# A nanobody against a Bacillus DUF192 domain-containing protein

Target, a DUF192 domain-containing protein from Bacillus: MKLLNTANGIVVAERITNAHSFFSRLKGLMFTRAFPAGSALHIQPCRSIHTFFMNYAIDVVFVDSHFEVVAVLENMQPKRVSKVYSEAASAIELPAGTIERTGINPGMILTRIRRGGNDL

Starting nanobody: QVQLVESGGGLVQPGGSLRLSCVDSRSIVSTSVLNWYRQAPGKERELVAALDPLGITDYADSVKGRFTISRDNAKNTVYLQMRDLKPEDTAVYYCNLYDLLKNEPSPWGQGTQVTVSS

In silico complex, binder last:
Amino acid sequence: MKLLNTANGIVVAERITNAHSFFSRLKGLMFTRAFPAGSALHIQPCRSIHTFFMNYAIDVVFVDSHFEVVAVLENMQPKRVSKVYSEAASAIELPAGTIERTGINPGMILTRIRRGGNDL
Amino acid sequence: QVQLVESGGGLVQPGGSLRLSCVDSRSIVSTSVLNWYRQAPGKERELVAALDPLGITDYADSVKGRFTISRDNAKNTVYLQMRDLKPEDTAVYYCNLYDLLKNEPSPWGQGTQVTVSS
Repeated sequence: MKLLNTANGIVVAERITNAHSFFSRLKGLMFTRAFPAGSALHIQPCRSIHTFFMNYAIDVVFVDSHFEVVAVLENMQPKRVSKVYSEAASAIELPAGTIERTGINPGMILTRIRRGGNDL
Repeated sequence: QVQLVESGGGLVQPGGSLRLSCVDSRSIVSTSVLNWYRQAPGKERELVAALDPLGITDYADSVKGRFTISRDNAKNTVYLQMRDLKPEDTAVYYCNLYDLLKNEPSPWGQGTQVTVSS
């Protein structure tokens, strides 16, 4: 699945994966050196993000149940925890710099599409 | 009211030891990232130690090798064992639990004061 910014047509990530298991929610265990380029991690439910155990910064996008952007955190540093975003249903973790590069702002709607892009 | 209660702080001489305790009334210690923060006067709150449910730890460089985070799931208690204390360790210490099922941090407690006199 790819992640797309519907407001401007830009592909945000070539591969978005869901964090469904307890281990997936322990995100420091997935990537020890860097967040893979072109990847996104979707964490549900989620209204706050932590960067414990991490050694690199990430970008975070909080979305509601309709995948409308509620808030963004650019370049969130390691060893931090965000405030609680009460309107968020889930969060999307991205490589640092992705939000600026792809123009993601509150109020925009993101969508997931099949790899290969047949429906877009 | 605060659901986390920190204790065990006090006045200690340089080189001394203290063990801080944090009791959680919600019984979520086993499924949370456990963490200790500290805040010295005029400074921002900083992470001191973190421990996940699998036993992986993360420490601030300034305390690594001197402090040990641990837990007792049966007692819903988080500990911070502090050894070889230094004046720069003087701060209010806060416990926090990040609930991995809800992906939310706990509210902050009142903390416990640690003072290392030189």

The site combines a helical stretch around target F22–K27 with nearby loops. Target F52 and F53 meet the nanobody's CDR1, CDR2 and framework, while CDR3 runs along target P45–H50 and reaches target V81 and V84. Both chains are numbered sequentially, without an antibody numbering scheme. All structures and outcomes here come from a predictive model, and real binding may differ.

## CDR3 and the target's phenylalanine pair

The Y98S/E104Q mutant is expected to be a far weaker binder than the starting design. Binder Y98 lies against target S48, H50 and V81 and hydrogen-bonds to the S48 backbone, while binder E104 forms a salt bridge with target R47. The mutant has no reliable pose; losing the ring, the charge or both could be responsible.

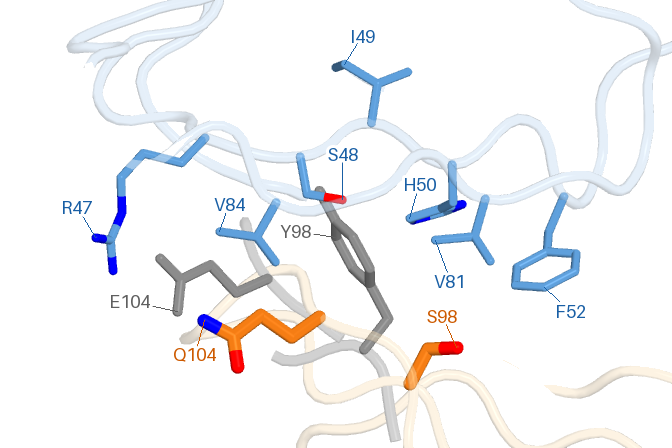
Y98S/E104Q, with old side chains in gray, new ones in orange, and target residues including R47, S48 and H50 in blue. These views use one predicted model apiece and draw its polar contacts as dashes; the discussion ignores those that don't recur across predictions.

A50R/P105F is inferior to the starting design by the score. Binder A50 sits against target F52 and F53, and binder P105 against target V81 and V84. Larger side chains may crowd either spot, but the mutant's placement is too uncertain to tell.

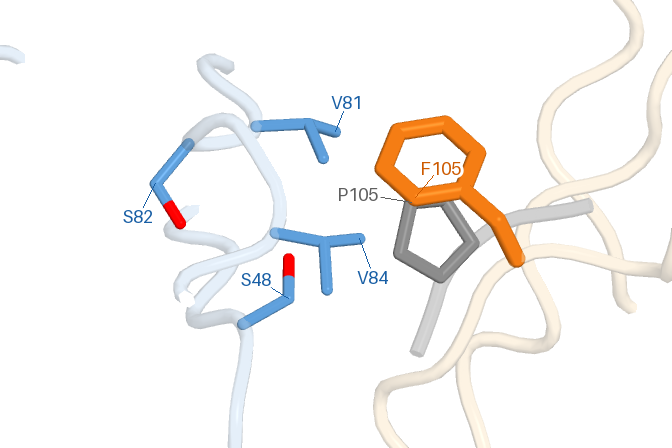
P105F beside target S48, V81, S82 and V84.

With I56V/L100F, the nanobody is less likely to bind, by the model. The substitutions shorten a side chain touching target F53 and enlarge one touching target F22. Both remain hydrophobic, so shape may matter, although no dependable pose shows how. The starting design stays the running best.

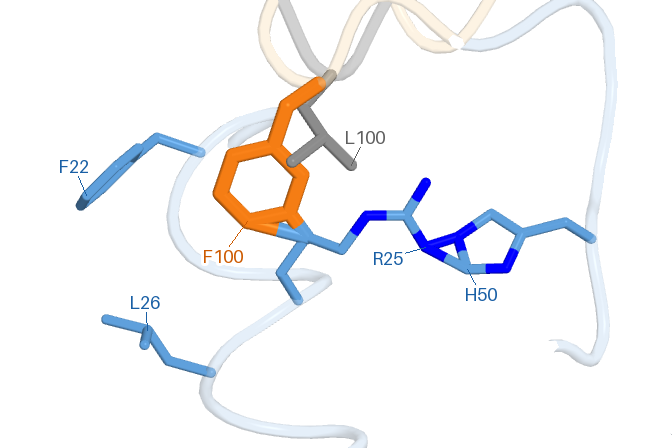
L100F with target F22, R25, L26 and H50.

V33I/D58S is predicted to stabilize the complex and becomes the running best. Binder I33 keeps both target phenylalanines and also reaches target H50. Binder S58 gives up the salt bridge to target K79, and its hydrogen bond moves from the backbone of target F53 to that of F52. CDR2 gains contacts with target L26 and F31, while binder Y37 and P105 lose target F52 and V81, respectively. Broader nonpolar packing may outweigh the losses, though neither substitution is isolated.

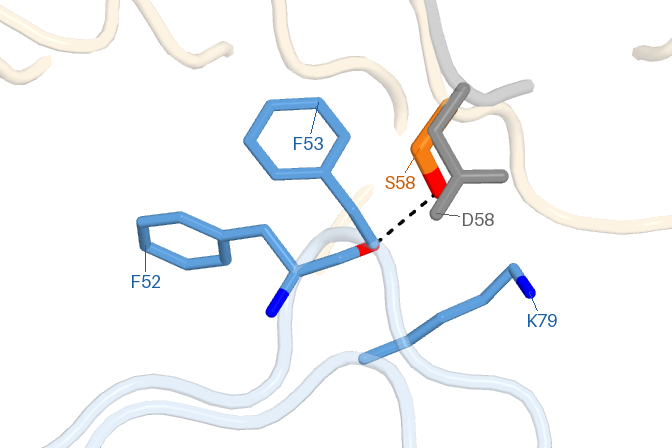
D58S near target F52, F53 and K79.

The calculation strongly disfavors N103S/P105D. In the running best, binder N103 hydrogen-bonds to target R25 and the backbones of P45 and S48, and binder P105 touches target V84. No clear pose emerges. Serine may be too short for asparagine's side-chain bonds, and aspartate would put charge beside a nonpolar surface.

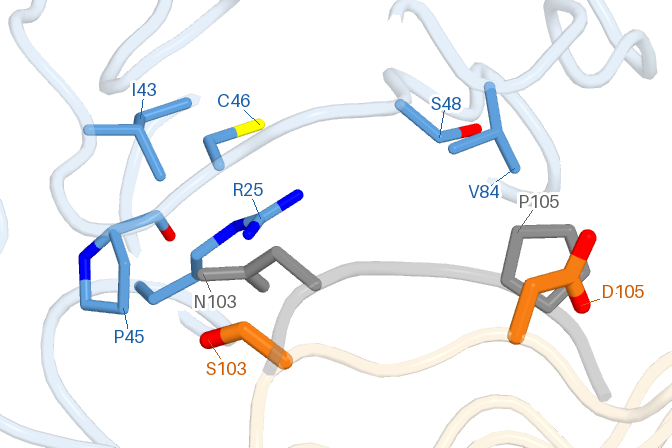
N103S/P105D laid onto the earlier pose, with target R25, P45, S48 and V84.

## CDR2 and the edges of the interface

S58T is superior by the score and is carried forward. Binder T58 still touches target F53 but drops serine's hydrogen bond to the target F52 backbone, while the backbone of binder Y59 gains one to target K79. The added methyl group may settle this strand into a better position.

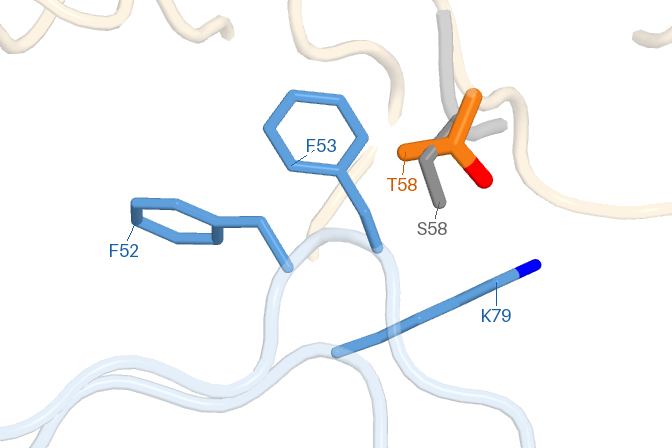
S58T alongside target F52, F53 and K79.

A50F/T58I is predicted to destabilize the complex greatly. Both original residues touch target F53, and binder A50 also touches target F52. The mutant cannot be placed with confidence, but a plausible reading is that this patch lacks room for so much bulk, even hydrophobic bulk.

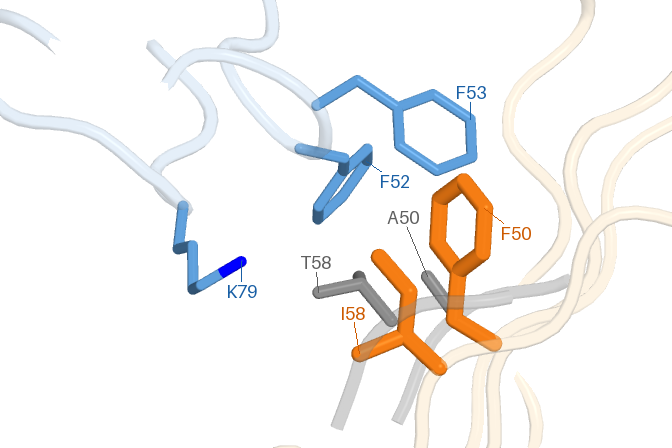
A50F/T58I with target F52, F53 and K79.

Y59G is about level with the running best by the score and is not kept. The hydrogen bond to target K79 survives, since it uses the binder's backbone, which glycine also supplies.

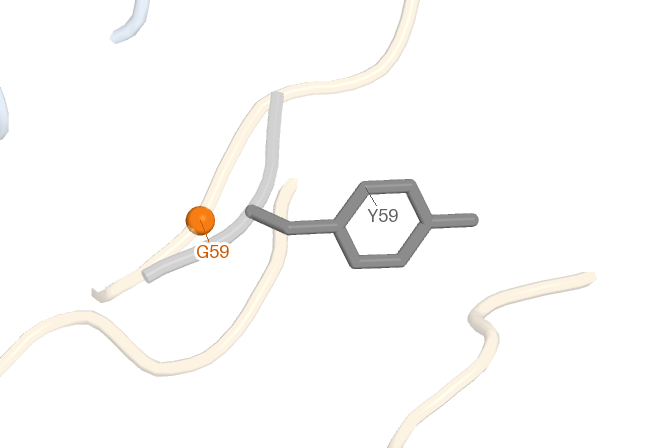
Y59G, with no target residue near enough to be drawn.

Y59G/L101K leaves the nanobody about as likely to bind, by the model, and the running best stands. The backbone bond to target K79 persists, and binder K101, like the leucine, only grazes target P45. Neither side chain appears to contribute much.

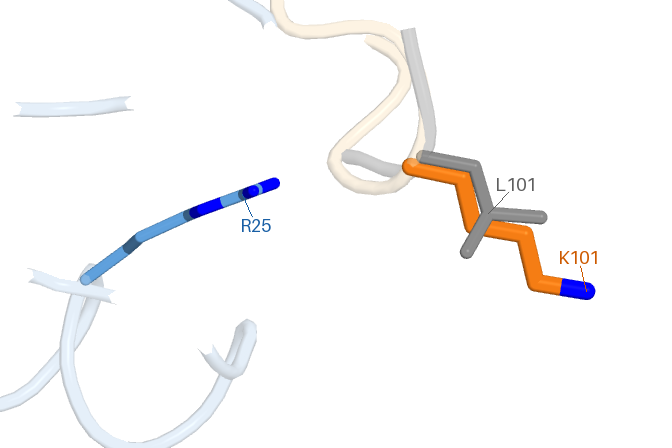
L101K near target R25.

For L51H/T58P, the expectation is a much weaker binder. Binder L51 only brushes target F53, H51 makes no consistent contact, and P58 still meets target F53. These contacts do not explain the drop. Proline may distort the strand, or histidine may disturb the nanobody's own packing.

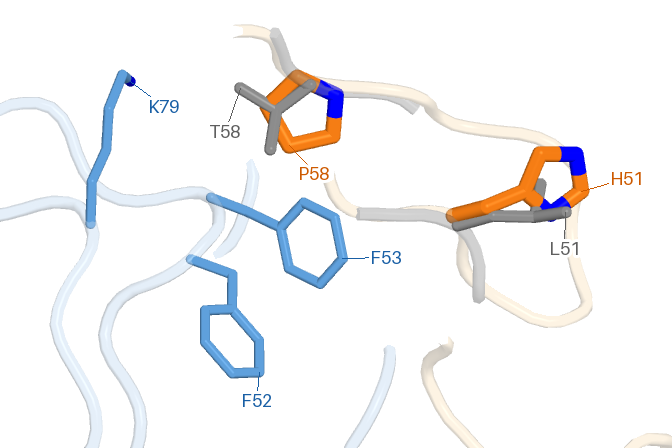
L51H/T58P beside target F52, F53 and K79.

L101Y is neither favored nor disfavored by the calculation. The tyrosine trades leucine's marginal contact with target P45 for one with the ring of target F22. This extra packing brings no evident benefit, and leucine stays.

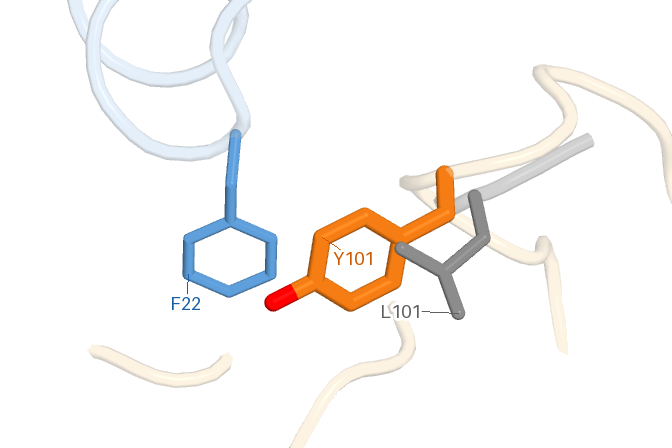
L101Y next to target F22.

## The CDRs along the target's helix and loops

A50K/D52Y is far inferior to the running best by the score. Binder A50 and D52 both adjoin target F53, and their larger replacements yield no trustworthy pose. Crowding at position 50 would fit the arginine, phenylalanine and lysine results alike, though each comes with a second substitution.

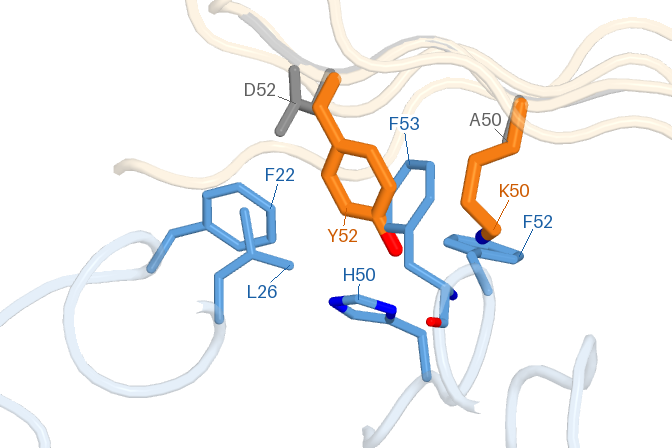
A50K/D52Y laid onto the earlier pose, with target L26, H50, F52 and F53.

D52A/I56R is expected to be a stronger binder and becomes the running best. Both positions keep contact with target F53. Binder R56 exchanges isoleucine's contact with target M30 for one with G28, hydrogen-bonding to its backbone. Binder L54 gains a backbone-to-backbone bond with target L26 and touches target K27, while binder L100 shifts from target F22 to R25. Arginine's long reach and the removal of an acid beside a hydrophobic patch could each help.

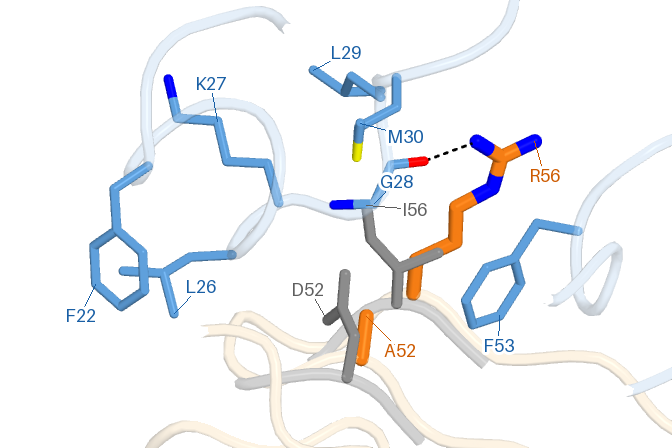
D52A/I56R among target L26, K27, G28, M30 and F53.

By the model, L51P/N103D is far less likely to bind. Binder L51 hardly meets the target, whereas binder N103 touches target C46 and bonds to the P45 and S48 backbones. Aspartate lacks asparagine's side-chain hydrogen-bond donor, and proline may strain CDR2. Without a reliable pose, both explanations are tentative.

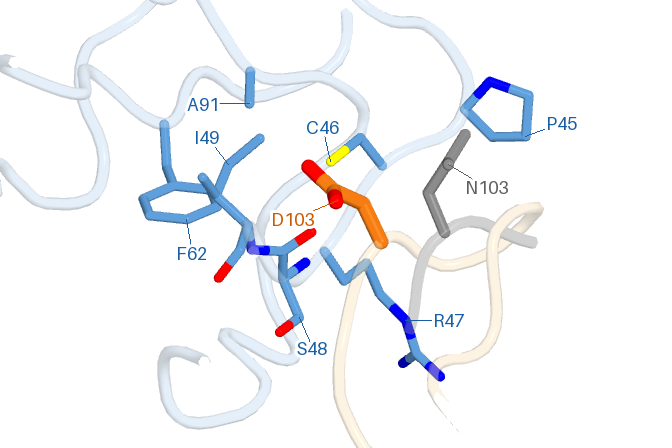
N103D laid onto the earlier pose, with target P45, C46, R47 and S48.

T58I/E104Y is predicted to destabilize the complex. Binder I58 adds contact with target F52, and binder Y104 leaves the salt bridge with target R47 to lie against target V84. CDR2 also loses its hydrogen bonds to target L26 and G28 and its contact with K27. The new nonpolar contacts apparently fail to repay these losses.

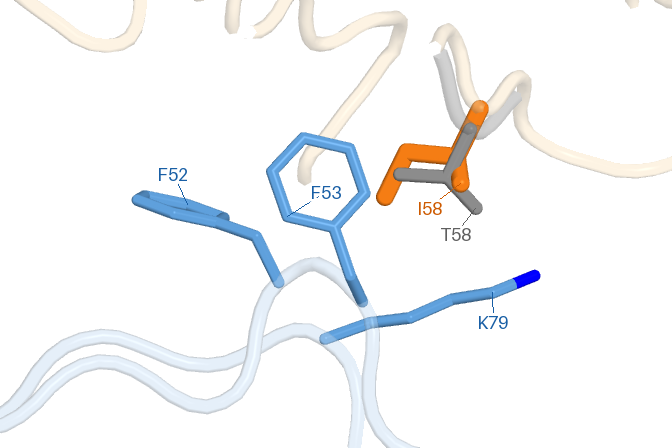
T58I with target F52, F53 and K79.

The calculation disfavors L100T. Binder L100 rests against target R25 and L26, but the shorter, more polar threonine holds no lasting contact. Binder P53 also loses target L26, and binder L54 loses its bond to L26 and its contact with K27. This single substitution suggests that the leucine helps seat CDR2 against the helix.

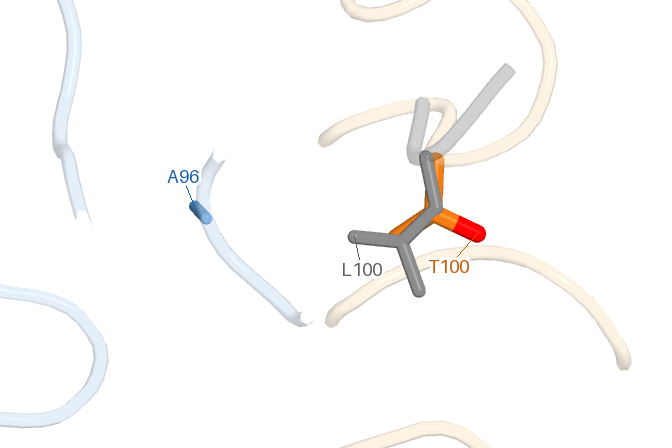
L100T, with the old binder laid onto the new pose and target A96 drawn.

N35T/P105L is more likely to bind, by the model, and is kept. Binder T35 touches target F52 as asparagine does, and binder L105 keeps target V81 but loses V84. Binder N103 gains contact with target I43 and a backbone-to-backbone bond with target R47. Replacing proline may let CDR3 lie closer along the target loop, though T35 could also contribute.

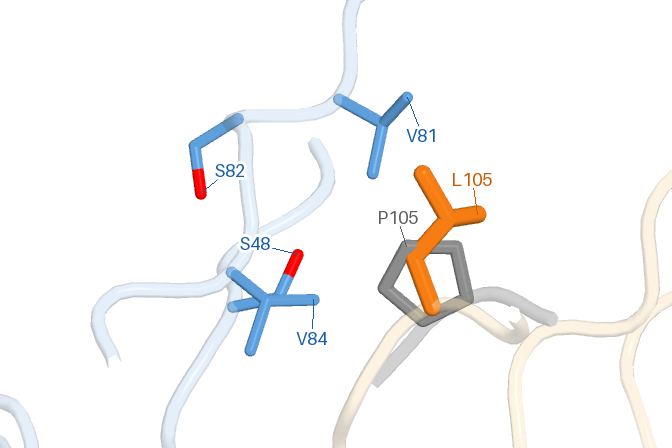
P105L near target S48, V81, S82 and V84.

## The whole interface

The overall best design carries V33I/N35T/D52A/I56R/D58T/P105L. It is expected to be a far stronger binder than the start, and its interface is predicted with confidence.

Final sequence: QVQLVESGGGLVQPGGSLRLSCVDSRSIVSTSILTWYRQAPGKERELVAALAPLGRTTYADSVKGRFTISRDNAKNTVYLQMRDLKPEDTAVYYCNLYDLLKNELSPWGQGTQVTVSS

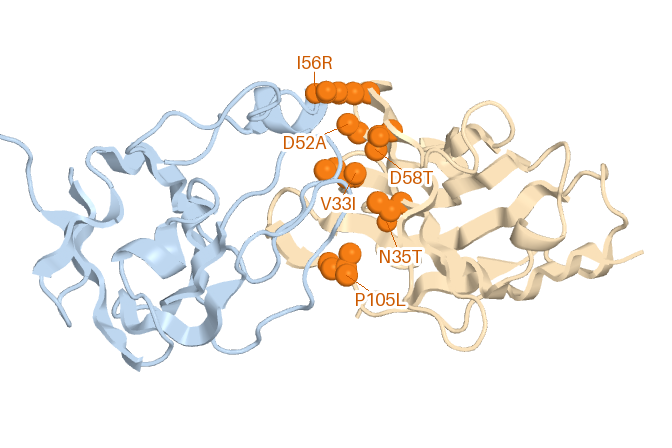
The final complex, with the target pale blue, the binder pale orange and side chains that differ from the start as orange spheres.

The predictions favor a close fit around target F52 and F53, made of aliphatic binder I33 and L47, small A50 and A52, and compact T35 and T58. Among the retained substitutions, only threonine's advantage over serine at 58 is isolated. Toward the helix, they favor hydrophobic binder L54 and L100, with R56 donating a hydrogen bond to the target G28 backbone.

Along the target's P45–H50 loop, the preferred design keeps aromatic Y98, the amide of N103 and acidic E104, which pairs with target R47. Binder L105 covers target V81, while binder positions 59 and 101 tolerate the substitutions tried.

The predictions argue against shortening binder L100 to threonine. On the less certain evidence of paired substitutions, they also discourage bulk at binder position 50, proline at 51 or 58, aspartate at 105, and giving up Y98, N103 or E104.